# Shaping a helical minibinder against a YhcH/YjgK/YiaL family protein

A lysine on a β-strand, with tyrosines and acidic side chains for neighbours, marks this site on a YhcH/YjgK/YiaL family protein from Spirochaetota. The binder is a 90-residue miniprotein that lays its first helix across the strands and adjoining loops. All structures and outcomes here are computed, and no affinity has been measured.

Target: MIATNVKRIGRYKGLSPLLDKAIDWILAGGWEALSEGKHEIDGTSLYAIVQRYDSKPIEKCRFETHRNYIDIQMIVSGTEIMEAAEAGSLAVSEPYKPDVEFYSSPAAGGCCSFVCSKGDALVFFPEDAHRPCVAKDGKPEPIHKIVLKVEAV

Starting binder: QALDDLDFSLEELLTFQQVAKRKGANREQYDYAKQRREEVRAARRGQGRSSSSRDRRQLAEMDELLEEILEEAEEMMRQQQQQRRRRRGQ

Predicted complex (target, then binder):
């Protein structure tokens, strides 16, 4: 996984052509004005989902992976906790359904926690189990997020 | 409240749709989408007294999206079956 900022994500170009295209789209800016919902950038291979929701108590959030897409989760406004662990370290808790697999929570100290606020961007590859949307300090608040889906080749 | 009881999100449904468009759909994926739509419809029937207008709109969007997913998946499976028969000399 990569934990970075929308202003500095250009450092991570060179991993794949499609990820580079996603990074260039982020660096071009203007995405704060996009309406809620899906926005295609390159057909089914690269698209953005603009979301507005309230963060949730941790017990209502689950660790998940995606097999067909890399997630780039960018916070436009609000603050939430996103947690990460390698999927191989966790037990599958539900059967896979495209494009999500859910996992049991790790033992204490078995994951990394990130306080994510405006401009923070986290990249989750298929092996990166992540638990986003967690309310900071148990206090739900409004979140404006963009999730880029980048086809994993 | 009824929205919060679902085991899936609008994001998951949108990504499911994109995977089906790119890789094709099978009977298992169709049956999962059908089950999800039944759950959304049940949630919509139960929400009318205490749910927000945002939740009602989101559940309606999910129902409409699942209808679209099911129609697309049925067409793709029909087309894939016909193509397989032609390639195998049926």

## Round 1: T15→L, Q29→H, R54→K

Binder T15, on the first helix, hydrogen-bonds to target Y47 and rests against Y69 and D99. Q29, on the second helix, has no lasting contact, and R54, on the third, grazes target E36 and R52.

The set is predicted to weaken binding greatly and is dropped. No reliable pose emerges. Leucine cannot keep the hydrogen bond to Y47, a plausible but unisolated cause.

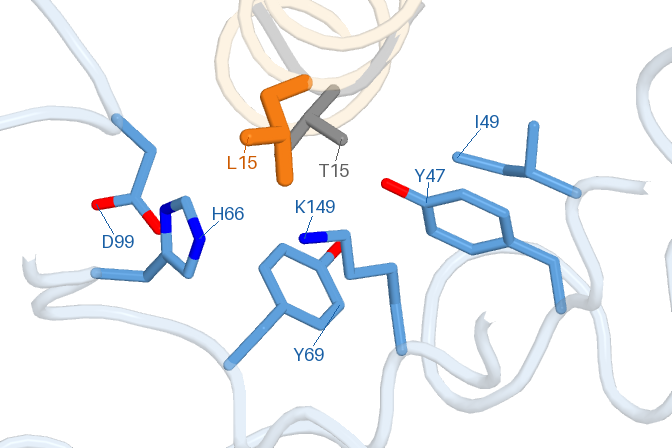
T15→L near target Y47, Y69, D99 and K149, with the old side chain gray, the new one orange and target residues blue. These views use one predicted model apiece and draw its polar contacts as dashes; the text follows the consensus of the predictions, so the two can differ.

## Round 2: L14→F, T15→Y, V19→L

Binder L14 lies against target K38 and I49, T15 bonds to target Y47, and V19 sits against target N68, P98 and D99.

These mutations are predicted to be severely damaging, so the starting design stays. The binder cannot be placed with confidence. Enlarging three side chains on one face may crowd the interface.

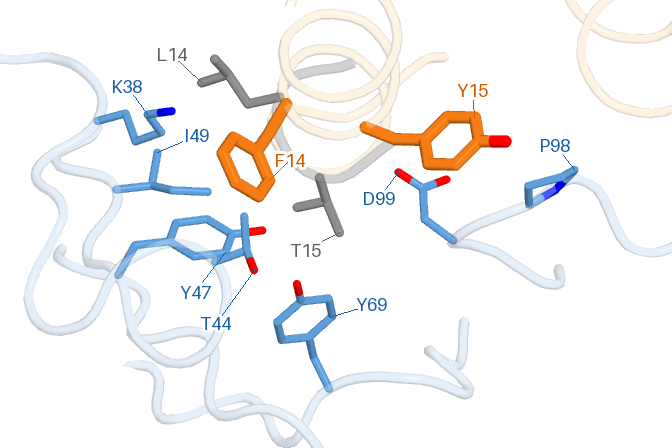
T15→Y and L14→F among target K38, Y47, I49 and Y69.

## Round 3: D7→E, V19→N

Binder D7, in the loop before the first helix, lies near the similarly charged target E94. V19 offers a small nonpolar surface to target P98 and its neighbours.

The pair is predicted to weaken binding and is set aside. The pose is uncertain, but glutamate keeps the negative charge, and asparagine probably suits a proline ring less well than valine does.

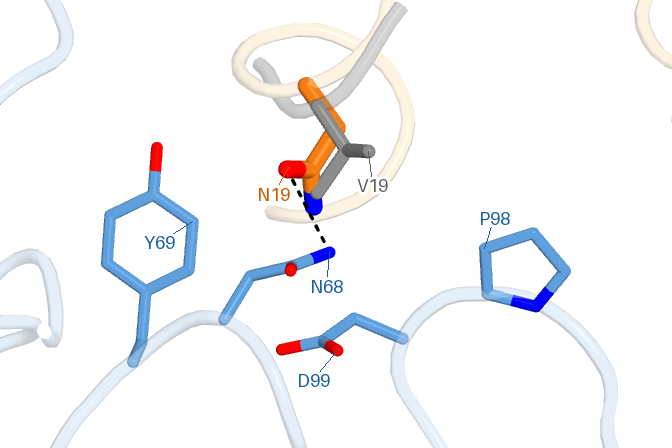
V19→N beside target N68, Y69, P98 and D99.

## Round 4: E11→D, Y32→F

Binder E11, on the first helix, forms a salt bridge with target K149, hydrogen-bonds to Q51 and leans on I49, close to the acidic D71. Y32, on the second helix, has no consistent partner.

Binding is predicted to weaken sharply, and neither mutation is kept. There is no trustworthy pose. Aspartate preserves the charge but may be too short to reach both K149 and Q51.

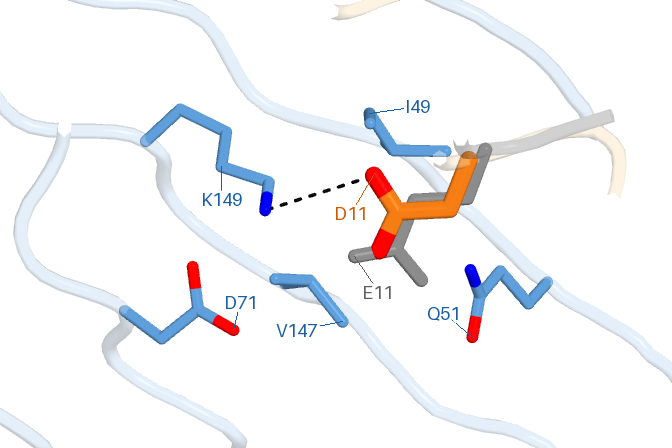
E11→D near target I49, Q51, D71 and K149.

## Round 5: E11→L, L14→I, K21→E

Binder E11 pairs with target K149, and L14 covers target K38 and I49. K21, further along the helix, touches target T44 near the positive K38.

This combination is predicted to be very damaging and is discarded. It yields no dependable pose. Losing E11's salt bridge and hydrogen bond could outweigh any benefit of an acid near K38.

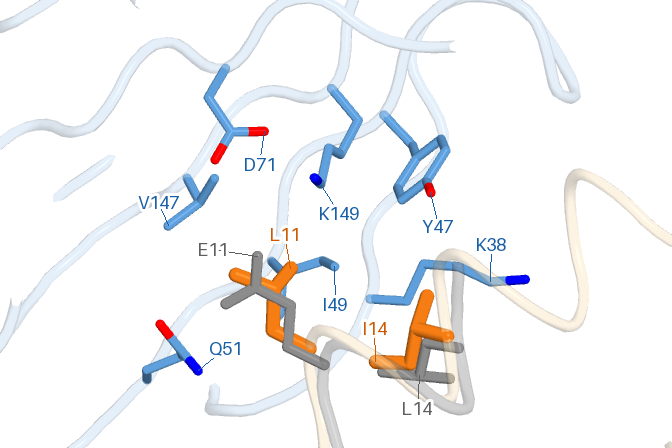
E11→L and L14→I near target K38, I49, Q51 and K149.

## Round 6: V19→Y, Q29→R, R54→N

Binder V19 nestles against target N68, P98 and D99. Q29 has no regular partner, and R54 only brushes the target.

The mutations are predicted to weaken binding, leaving the starting design in place. The pose is again unresolved. Tyrosine may be too large for valine's space.

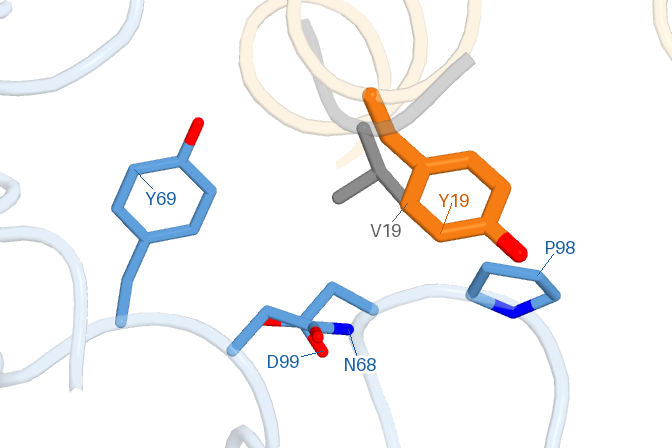
V19→Y beside target N68, P98 and D99.

## Round 7: L14→D, T15→L, Y32→I

Binder L14 contacts target K38 and I49, T15 bonds to target Y47, and Y32 makes no lasting contact.

A large loss of binding is predicted, and the set is rejected. No convincing pose forms. Charge beside the nonpolar I49 and loss of the bond to Y47 are both plausible costs.

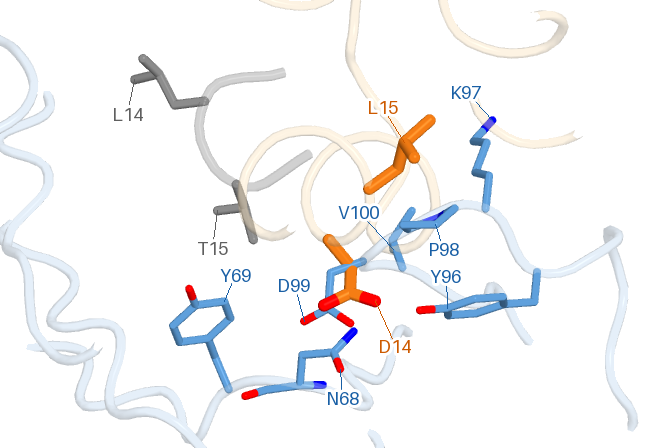
The T15→L and L14→D variant laid onto the earlier design's pose, with target Y69, P98 and D99.

## Round 8: Q18→M

Binder Q18, midway along the first helix, rests on target T44 and Y47.

This mutation is predicted to strengthen binding and gives the new best design so far. Methionine keeps those contacts and also reaches target K38 and E40. Its flexible, nonpolar chain probably fits the tyrosine ring and the carbon stems of the charged residues better than an amide does.

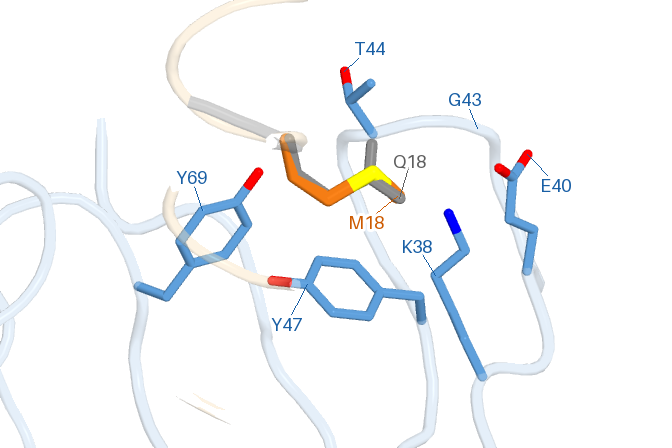
Q18→M among target K38, E40, T44 and Y47.

## Round 9: E12→Y, M18→R, K23→Y

On the first helix, binder E12 touches target V100, M18 fills the patch around target Y47, and K23 hydrogen-bonds to target N68.

The trio is predicted to be highly damaging, so the round 8 design stands. With no reliable pose, the likely costs are a positive charge in methionine's place near K38 and disruption of the N68 bond.

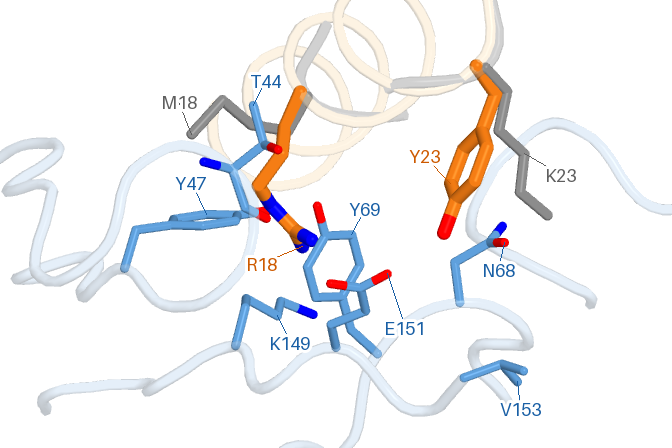
The M18→R and K23→Y variant laid onto the earlier design's pose, with target T44, Y47 and N68.

## Round 10: E12→H, Y32→D, S51→T

Binder E12 touches target V100, and Y32 now rests on target K97. S51, in a binder loop, has no regular contact.

Together they are predicted to be advantageous, and all are carried forward. H12 hydrogen-bonds to target E64 and lies against V100 and F102. D32 forms a salt bridge with K97, while T51 remains without a partner. Either new polar pairing could contribute.

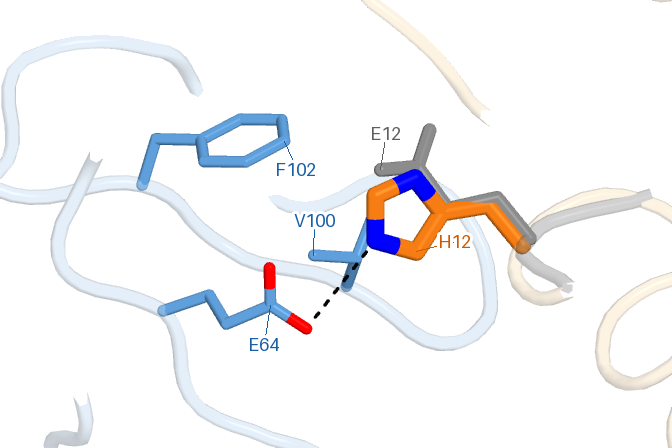
E12→H beside target E64, V100 and F102.

## Round 11: H12→E

This reverses one mutation alone, removing the binder histidine that engages target E64, V100 and F102.

The reversal is predicted to weaken binding greatly, so H12 stays. Glutamate still touches V100, but loses F102 and faces E64 with a like charge instead of a hydrogen bond. Histidine probably suits this spot because it offers both a donor and a ring.

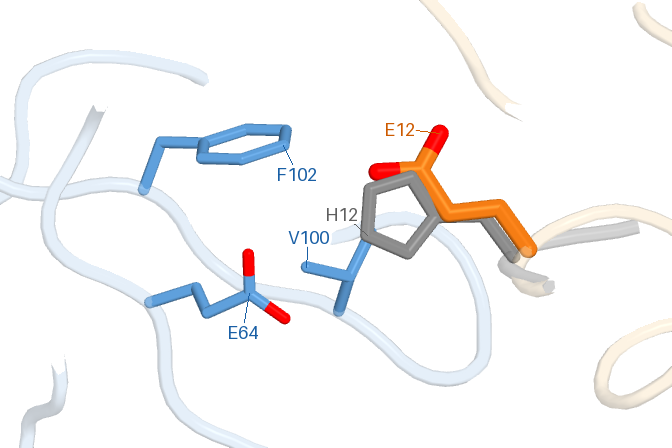
H12→E beside target E64, V100 and F102.

## Round 12: F16→H, R22→Q, R54→M

Binder F16 lies on target P98. R22, late in the first helix, touches target T44 and forms a salt bridge with E151. R54 skims target R52 and Y53.

The set is predicted to be damaging and is not adopted. H16 hydrogen-bonds to the P98 backbone, Q22 bonds to T44 and Y69, and M54 grazes R52. The E151 salt bridge disappears, as does that between binder D32 and target K97. The new hydrogen bonds apparently do not repay the lost packing and charge pairs.

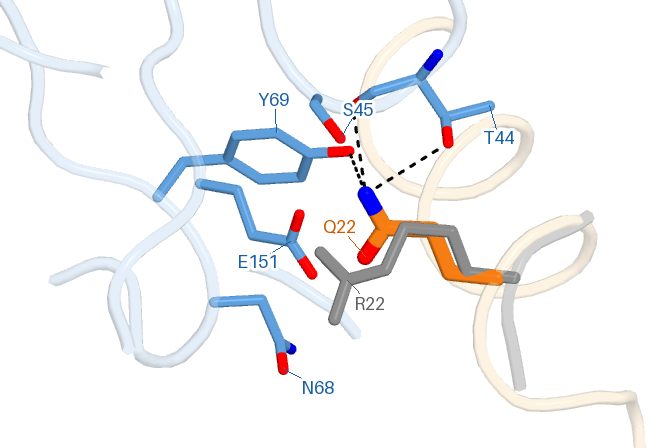
R22→Q near target T44, Y69 and E151.

## Round 13: D7→G, T15→D, Q58→H

Binder D7 makes a backbone hydrogen bond to target R62, with its charge near E94. T15 bonds to target Y47 and touches Y69 and D99. Q58, on the third helix, has no steady partner.

Binding is predicted to strengthen, and this becomes the best design so far. G7 keeps the backbone bond without the repulsion. D15 keeps the Y47 bond and gains a salt bridge with K149, though it lies near the acidic D99. H58 hydrogen-bonds to target E36, which also pairs with binder R57, and binder R54 settles onto target Y53. Any of these could contribute.

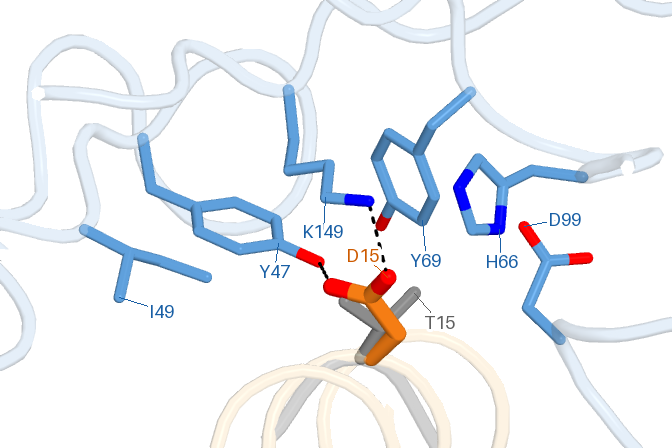
T15→D near target Y47, D99 and K149.

## Round 14: L14→Y, Q29→M

Binder L14 lies against target K38 and I49, and Q29 just brushes target P98.

The pair is predicted to be advantageous and is kept. Y14 has the same partners as leucine, M29 rests on P98, and binder Q17 gains a hydrogen bond to K38. Broader packing may explain the gain, though the mutations are not separated. Round 2's loss therefore does not rule out a ring at position 14.

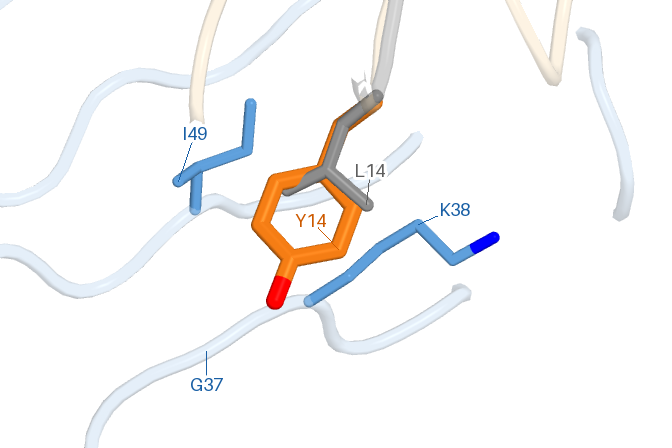
L14→Y beside target G37, K38 and I49.

## Round 15: V19→H, R54→W

Binder V19 touches target N68, P98 and D99. R54 now lies on target Y53 and forms a salt bridge with target D54.

These mutations are predicted to weaken binding and are left out. H19 hydrogen-bonds to N68 and still touches P98, while W54 lies on R52 and Y53 and bonds to the R52 backbone. The D54 salt bridge goes, binder F16 leaves P98, and binder M18 leaves Y69. These losses probably outweigh the additions.

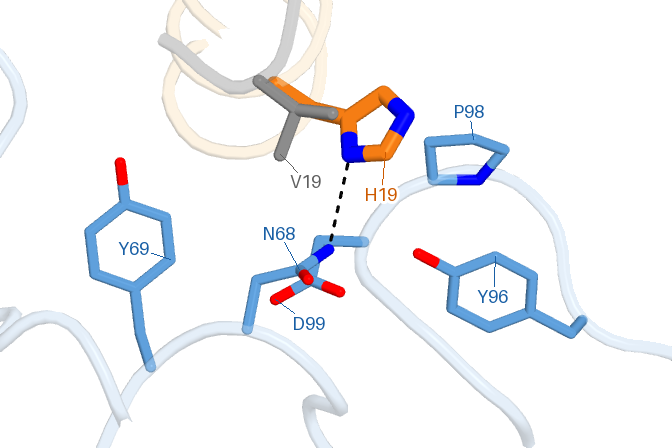
V19→H beside target N68, P98 and D99.

## The resulting design

The round 14 design is the overall best, with a confidently modelled interface and much stronger predicted binding than the start. It carries D7→G, E12→H, L14→Y, T15→D, Q18→M, Q29→M, Y32→D, S51→T and Q58→H.

Final binder: QALDDLGFSLEHLYDFQMVAKRKGANREMYDDAKQRREEVRAARRGQGRSTSSRDRRHLAEMDELLEEILEEAEEMMRQQQQQRRRRRGQ

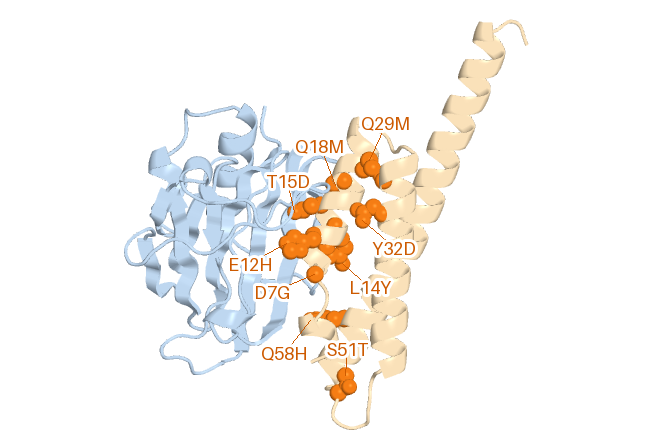
The whole final complex, with the target pale blue, the binder pale orange and side chains that differ from the start as orange spheres.

## What this target wants

The predictions favor an interface carried by the first helix. The firmest evidence, from single mutations, supports histidine at binder position 12 against target E64, V100 and F102, and methionine at 18 against target K38, E40, T44 and Y47.

Grouped mutations suggest the rest. Target K149 is well served by glutamate at binder position 11 and aspartate at 15, which also bonds to Y47. Tyrosine at 14 suits target K38 and I49, while F16, V19 and M29 give target P98 nonpolar company. Around the edge, the favored design pairs binder R22 with target E151, D32 with K97, R54 with D54, and R57 and H58 with E36.

The predictions argue most clearly against glutamate at binder position 12. They also caution against shortening or neutralizing E11, putting leucine or tyrosine at 15, replacing V19 with a larger or polar residue, and trading salt bridges for neutral hydrogen bonds.